# Side-chain swaps in a minibinder against acylphosphatase

A proline, the second of two in a row, marked a loop on the target, an acylphosphatase from Hyphomicrobiales. Beside it ran a helix bearing both acidic and nonpolar side chains. All structures and binding outcomes here were computed, not measured.

Target sequence: MTDRAIVHVTVRGRVQGVGYRAWVEDQAILNGLDGWVRNRSDGSVEALFEGPSDDVAAMVAACRMGPPSARVDAVTANPATSDQLKPRQPGGTFSVLPTL

Starting binder, 91 residues: SRLARALIEAFREALRGYEARARNIDGYPIEATMRELHDLIYGHMKLGYALKDLGMPEDPELFRAWEEGKKTGMALYRRFKRRAKELARAQ

Modelled complex:
């Protein structure tokens, strides 16, 4: 019924200043996923996705494409833990976090 | 291209129907409306990838029109989703 996953994603390329975070938020909302997304000071975009495992996998696959204005060079995805969800607002809302 | 512009305009026209539904939101089945709108937006997002993947000339106005359409569709989707949550709480 509910095989759930938590996945940490780092996206590299021309992915900041091109609407990537807003695109991630929109996709996560459409797919009913929890988690968060933020820019990193090294130029990458970092995200965490929590939800049904098939939906999380589809979200990770979508990150390889990104919005049409982005150039995605690499996506790194690894299993994560519920502790990594802590930065988001409790109650299951997908969050856009401050740049680190 | 003329085809890409036509598809973006067709999407925007379809959204006008959902804007009208949003003005009388309780007169429509909210879950079915959300599924319809979800599928419409998803197809629009696939159009963006097709344009990027087909190697068509870069056209900032075309991609801006596509992005504005997506923003409009997402705002509508959030409106219906918020209403669905309100109805669920009201029991």
């Amino acid at each position: 019924m509910t095989d759930r996953a938590i996945v940490h994603v780092t996206v590299r390329g021309r992915v900041q200043g091109v609407g990537y975070r807003a695109w991630v938020e929109d996709q996560a909302i459409l797919n009913g996923l929890d988690g968060w997304v933020r820019n990193r000071s090294d130029g990458s975009v970092e995200a965490l996705f929590e939800g049904p495992s098939d939906d999380v996998a589809a979200m990770v696959a979508a990150c390889r494409m990104g919005p049409p204005s982005a150039r995605v060079d690499a996506v790194t995805a690894n299993p994560a833990t519920s502790d990594q969800l802590k930065p988001r607002q409790p109650g299951g809302t997908f969050s856009v976090l401050p740049t680190l | 291209s003329r085809l890409a512009r036509a598809l973006i305009e067709a999407f925007r026209e379809a959204l006008r129907g959902y804007e009208a539904r949003a003005r009388n939101i309780d007169g429509y089945p909210i879950e079915a409306t959300m599924r319809e709108l979800h599928d419409l937006i998803y197809g629009h997002m696939k159009l963006g990838y097709a344009l990027k993947d087909l190697g068509m000339p870069e056209d900032p106005e075309l991609f801006r029109a596509w992005e504005e359409g997506k923003k409009t569709g997402m705002a509508l989707y959030r409106r219906f989703k918020r209403r669905a949550k309100e109805l669920a709480r009201a029991q």

The binder used its second and third helices to meet two parts of the target: the helix from W23 to L30, and the stretch from M65 to A70 containing that proline, P68. Every swap was made in the binder, and each variant was compared with the best design so far.

## G to M at position 48, Y to I at position 77

Introducing these swaps sharply lowered predicted affinity. G48, on helix 2, had grazed target P68, while Y77, on helix 3, had rested against target I29 and L30. The variant could not be placed reliably, so crowding and lost aromatic packing were only possible causes.

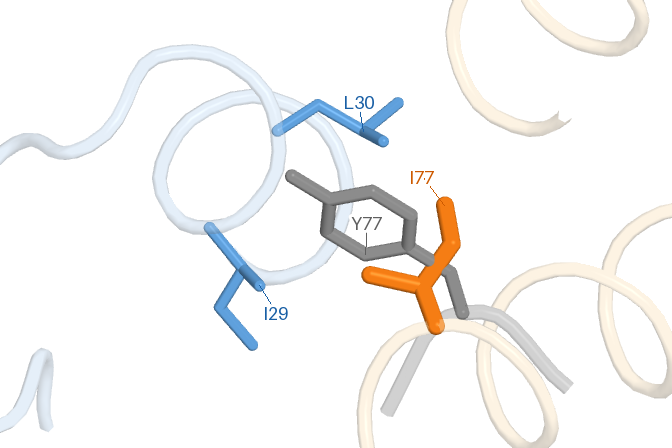
Y to I at position 77, overlaid on the earlier pose near target I29 and L30, with the old side chain gray, the new orange and the target blue. Here and below, any dashes link polar atoms that lie close in one sampled model; the text goes by what most predictions agree on, which may be fewer bonds.

## M to R at position 45, Y to R at position 49

Modelled engagement of the target waned greatly, leaving no dependable complex. On helix 2, M45 had touched target Q27 and L30, while Y49 had met target M65 and hydrogen-bonded to W23 and the G66 backbone. Two positive charges probably suited this partly nonpolar surface poorly.

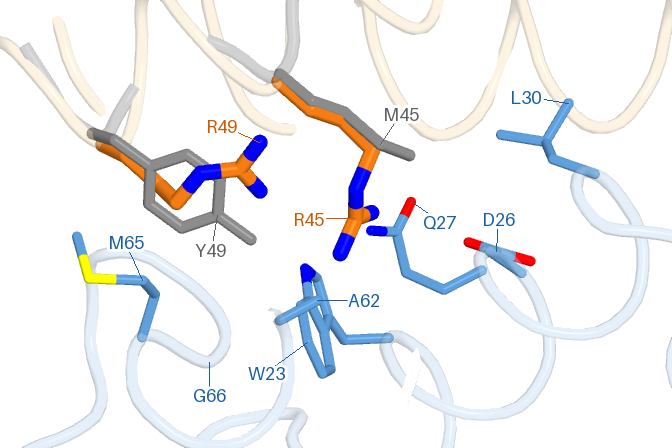
M to R at position 45 and Y to R at position 49, overlaid near target W23, Q27, L30, M65 and G66.

## M to Q at position 45, K to L at position 52

With these swaps applied, predicted binding was much reduced and the pose uncertain. K52, on helix 2, had lain against target P68 and hydrogen-bonded to the backbone of M65 and A70. A leucine side chain could not donate such bonds, and glutamine made position 45 more polar.

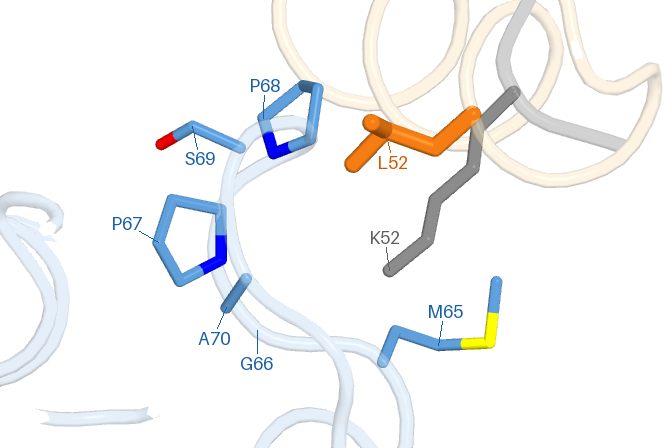
K to L at position 52, overlaid near target M65 through A70.

## M to Q at position 74, Y to L at position 77

Once these swaps were made, computed recognition deteriorated badly, and no clear pose emerged. M74 and Y77, on helix 3, had both covered target I29 and L30, with M74 also reaching D26. A polar amide and a smaller leucine plausibly covered that patch less well.

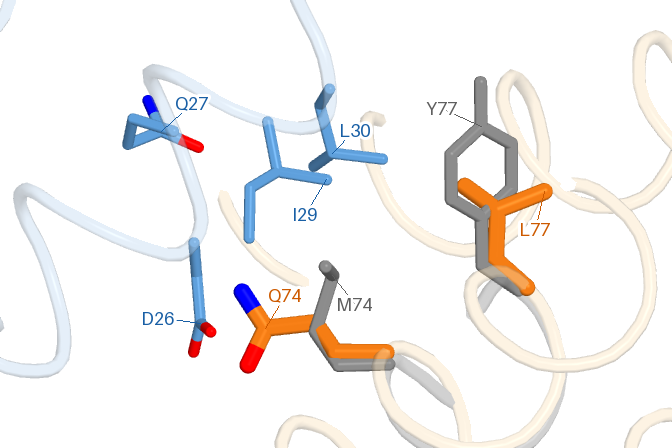
M to Q at position 74 and Y to L at position 77, overlaid near target D26, I29 and L30.

## D to K at position 53, K to L at position 81

As a result of these swaps, much predicted affinity was lost. D53, on helix 2, had brushed target M65, and K81, on helix 3, had hydrogen-bonded to the target's I29 backbone. With no trustworthy complex, the charge reversal and the missing donor could not be told apart.

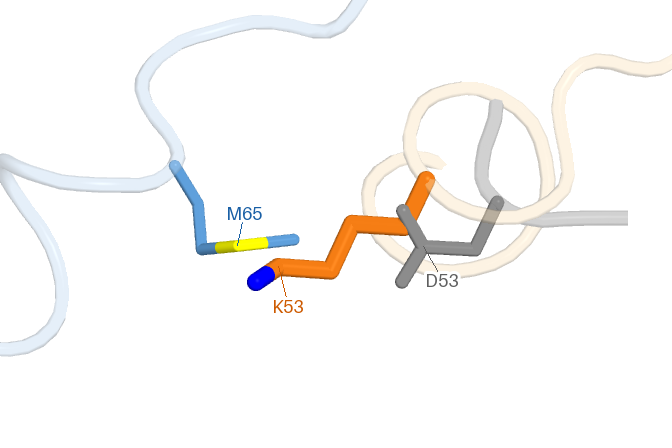
D to K at position 53, overlaid near target M65.

## H to V at position 38, G to Y at position 48

Introducing this pair into helix 2 lowered predicted affinity steeply and left the placement unresolved. H38 had leaned on target L30, which valine may have been too short to reach. Tyrosine, like methionine earlier, may have overfilled the space beside target P68.

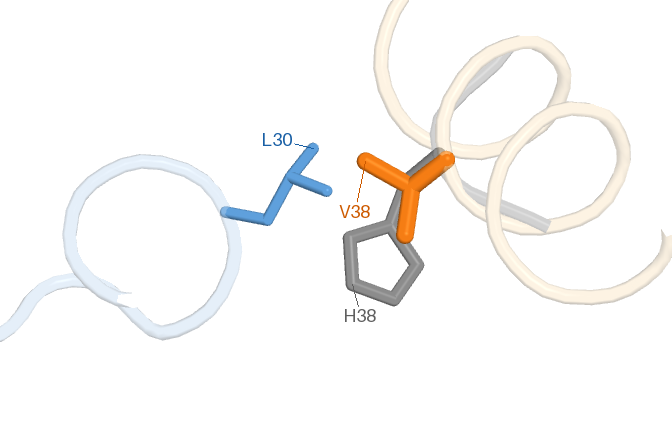
H to V at position 38, overlaid near target L30.

## H to L at position 38, W to F at position 66

Modelled engagement by this variant waned, though less severely. H38 had contacted target L30, and W66, on helix 3, target P68. Phenylalanine offered the proline a smaller aromatic face, but the pose was too uncertain to confirm that explanation. The starting design remained the best so far.

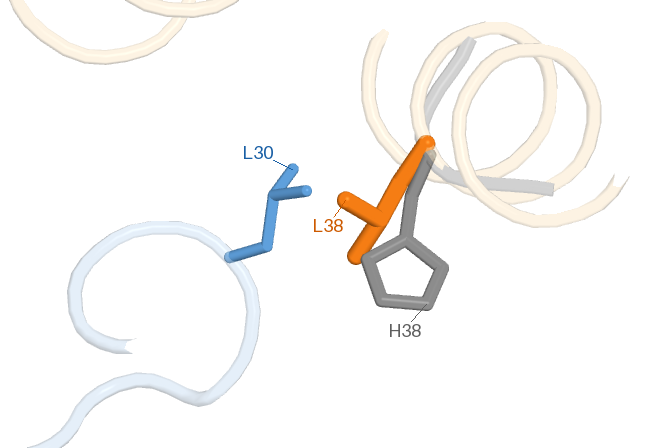
H to L at position 38, overlaid near target L30.

## P to L at position 57, K to Y at position 70

With these swaps applied, predicted binding was greatly enhanced, and both were carried forward. In a binder loop, P57 had made no lasting contact, whereas L57 settled against target P68. On helix 3, Y70 replaced the lysine's salt bridge to target D26 with a hydrogen bond and packing against that residue.

Elsewhere, binder M45 shifted from target L30 to W23, binder K81 gained packing against target I29, and binder Y49 lost its bond to target W23. Added coverage of both parts of the site probably helped, though neither swap was tested alone.

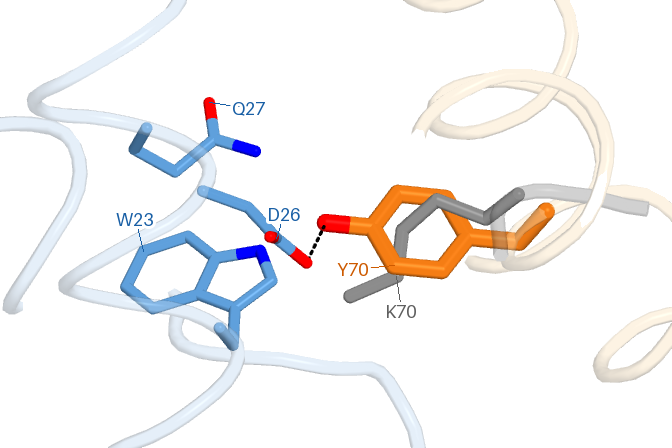
K to Y at position 70, beside target W23, D26 and Q27.

## H to R at position 38, M to Q at position 74

When these swaps were made, computed recognition deteriorated sharply, with no credible pose. Binder H38 and M74 had both touched target L30, and M74 also D26. Surrounding that leucine with more polar side chains may have weakened the packing.

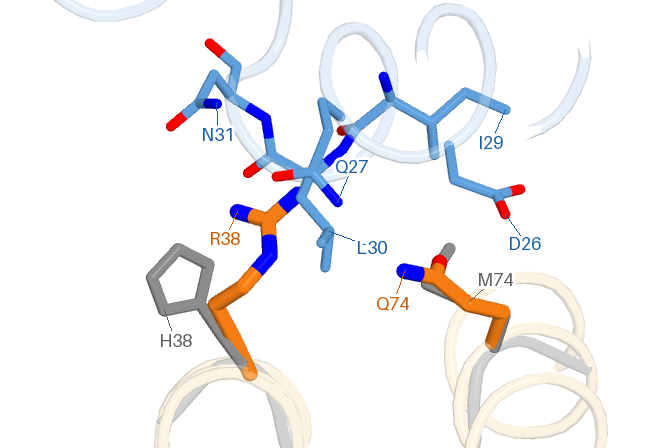
H to R at position 38 and M to Q at position 74, overlaid near target D26, I29 and L30.

## H to E at position 38, Y to F at position 42

As a result of these helix 2 swaps, predicted affinity was gained, and both were kept. E38 only skimmed target L30, where histidine had packed, but F42 now pressed against that leucine, whereas Y42 had lacked a stable contact. The ring without its hydroxyl may have been the better nonpolar partner.

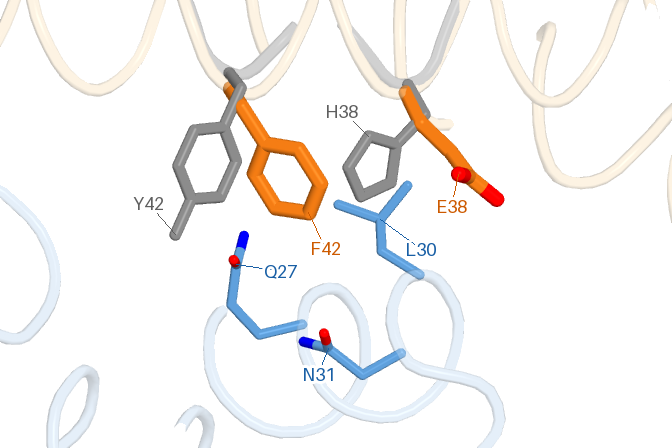
H to E at position 38 and Y to F at position 42, beside target Q27, L30 and N31.

## G to S at position 48, K to L at position 81

Introducing these swaps raised predicted affinity, giving a new best design so far. S48 fitted against target P68, which glycine had hardly reached, suggesting room for a small side chain. L81 gave up the lysine's backbone hydrogen bond and most of its contact with target I29.

The gain came even though binder M45 and Y49 lost contact with target P68, and binder F63 with target S69.

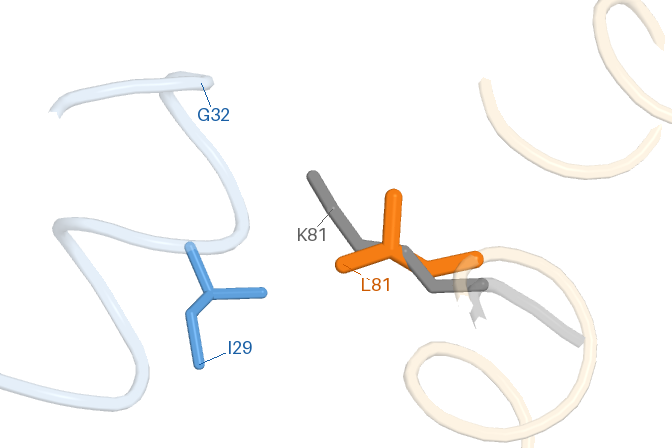
K to L at position 81, beside target I29 and G32.

## M to V at position 74, R to K at position 78

Modelled engagement by this variant waned. V74 retained the methionine's contact with target D26 but missed L30. Farther along helix 3, R78 had formed salt bridges with target E25 and D26, whereas K78 paired only with D26. Each shorter side chain thus lost a partner, a likely source of the decline.

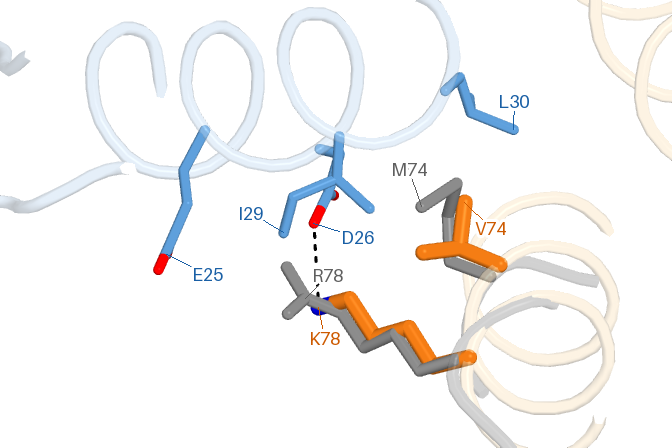
M to V at position 74 and R to K at position 78, beside target E25, D26, I29 and L30.

## R to L at position 78, L to I at position 81

With these swaps applied, predicted binding was heavily reduced, and no reliable arrangement was found. Leucine could not replace the salt bridges from R78 to target E25 and D26. That seemed the likelier cause, since L81 had scarcely met target I29, although isoleucine might also have strained the helix.

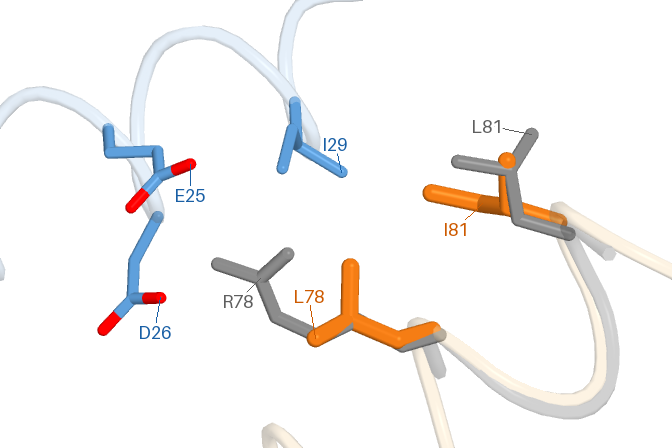
R to L at position 78 and L to I at position 81, overlaid near target E25, D26 and I29.

## Y to E at position 49, M to K at position 74

Once this pair was in place, computed recognition deteriorated greatly and the pose became doubtful. Y49 had held target M65 and the G66 backbone, while M74 had spanned target D26 and L30. Both swaps put charge where nonpolar packing had been, which probably outweighed any attraction between lysine and D26.

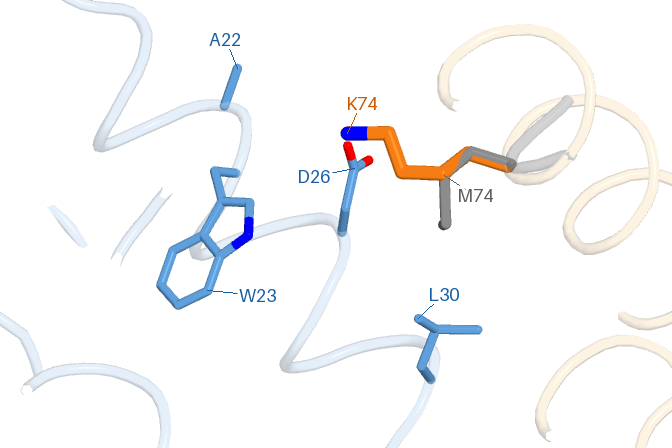
M to K at position 74, overlaid near target A22, W23, D26 and L30.

## E to H at position 38, F to R at position 42

As a result of these swaps, predicted affinity was neither clearly gained nor lost, and they were not kept. R42 dropped the phenylalanine's contact with target L30, while H38 restored the packing that glutamate had lacked. Apparently either position could cover this side of the leucine.

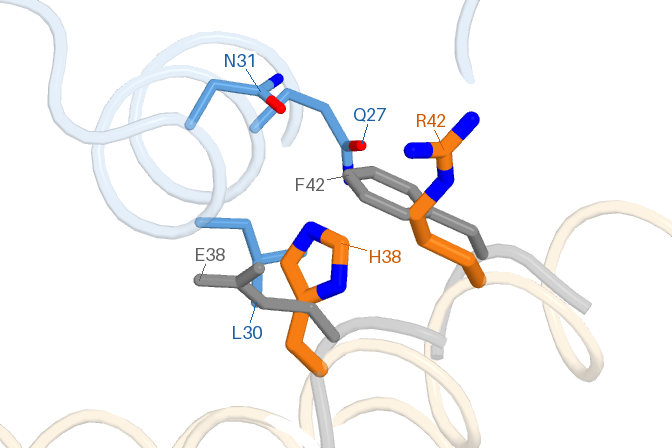
E to H at position 38 and F to R at position 42, beside target Q27, L30 and N31.

## E to K at position 38, S to N at position 48

Introducing these swaps lowered predicted affinity by a large margin. K38 touched target L30 more fully than glutamate had, and N48, like serine, met target P68. However, binder K52 lost both its packing and its backbone hydrogen bond with P68. The larger asparagine may have displaced this neighbour.

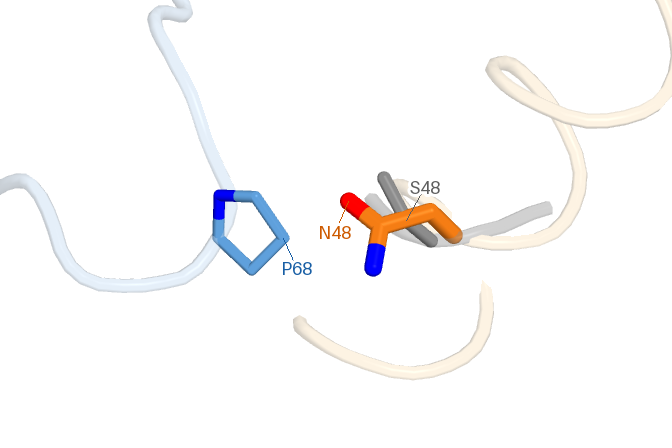
S to N at position 48, beside target P68.

## M to L at position 45, Y to F at position 77

Modelled engagement by this variant waned steeply. M45 had rested on target W23, but the branched L45 only brushed W23 and Q27. F77 preserved the tyrosine's contacts with target I29 and L30. This pointed toward position 45, although the contacts did not fully explain so large a drop.

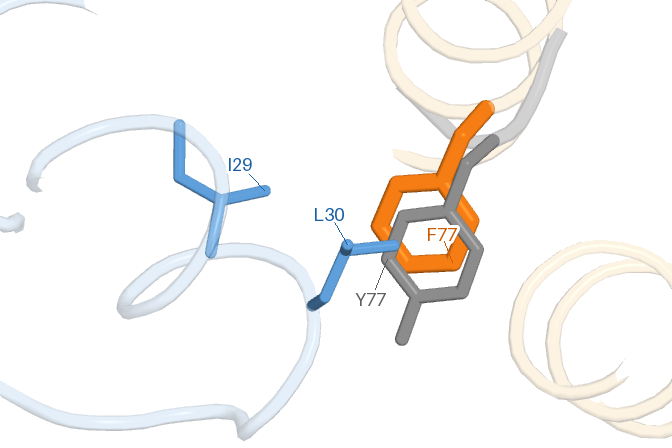
Y to F at position 77, beside target I29 and L30.

## Y to K at position 70, R to K at position 78

With both lysines in place, predicted binding was greatly reduced, and no convincing complex remained. Y70 had hydrogen-bonded to target D26 and Q27 while lying against D26, and R78 had bridged target E25 and D26. Positive charge alone seemed insufficient for this acidic patch.

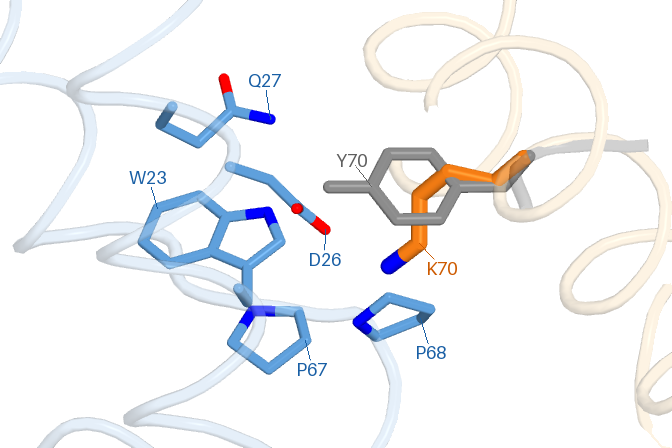
Y to K at position 70, overlaid near target W23, D26, Q27, P67 and P68.

## E to L at position 38, M to Q at position 74

After these swaps were made, computed recognition deteriorated severely, with no settled pose. E38 had been marginal at target L30, whereas M74 had covered both D26 and L30. Every variant with Q74 fared poorly, which implicated glutamine without isolating it.

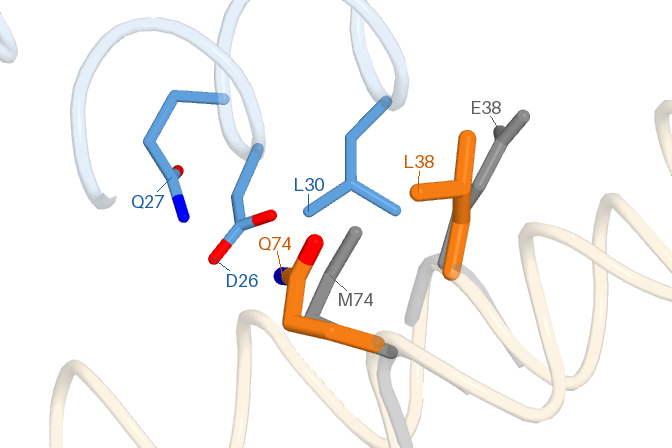
E to L at position 38 and M to Q at position 74, overlaid near target D26, Q27 and L30.

## The final design

The overall best design had this sequence: SRLARALIEAFREALRGYEARARNIDGYPIEATMRELEDLIFGHMKLSYALKDLGMLEDPELFRAWEEGYKTGMALYRRFLRRAKELARAQ

It combined H to E at position 38, Y to F at position 42, G to S at position 48, P to L at position 57, K to Y at position 70 and K to L at position 81. Its interface was modelled with confidence, and its predicted binding was far better than the start's.

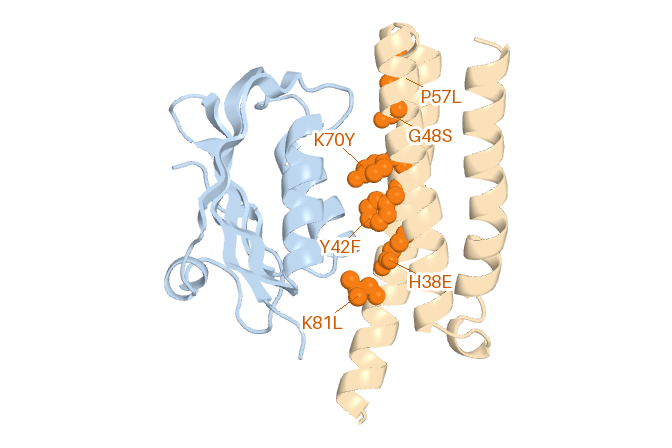
The final complex, with the target pale blue, the binder pale orange and side chains that differ from the start as orange spheres.

## What this target wanted from a binder

Along the target's loop, the predictions favored enclosing P68 with a small S48, a nonpolar L57, an aromatic W66 and the long K52. Binder K52 and Y49 also supplied hydrogen bonds to the loop's backbone, with Y49 resting on target M65.

Along the target's helix, they favored a flexible M45 against W23, and nonpolar cover for I29 and L30 from binder I41, F42, M74 and Y77. The target's E25, D26 and Q27 were best served by binder Y70 and R78, each of which engaged two partners.

Because swaps came in pairs, the cautions remained inferences. The predictions disfavored residues larger than serine at position 48, polar or short replacements for M74, charges at positions 45 and 49, and removal of the hydrogen-bonding groups of K52, Y70 or R78.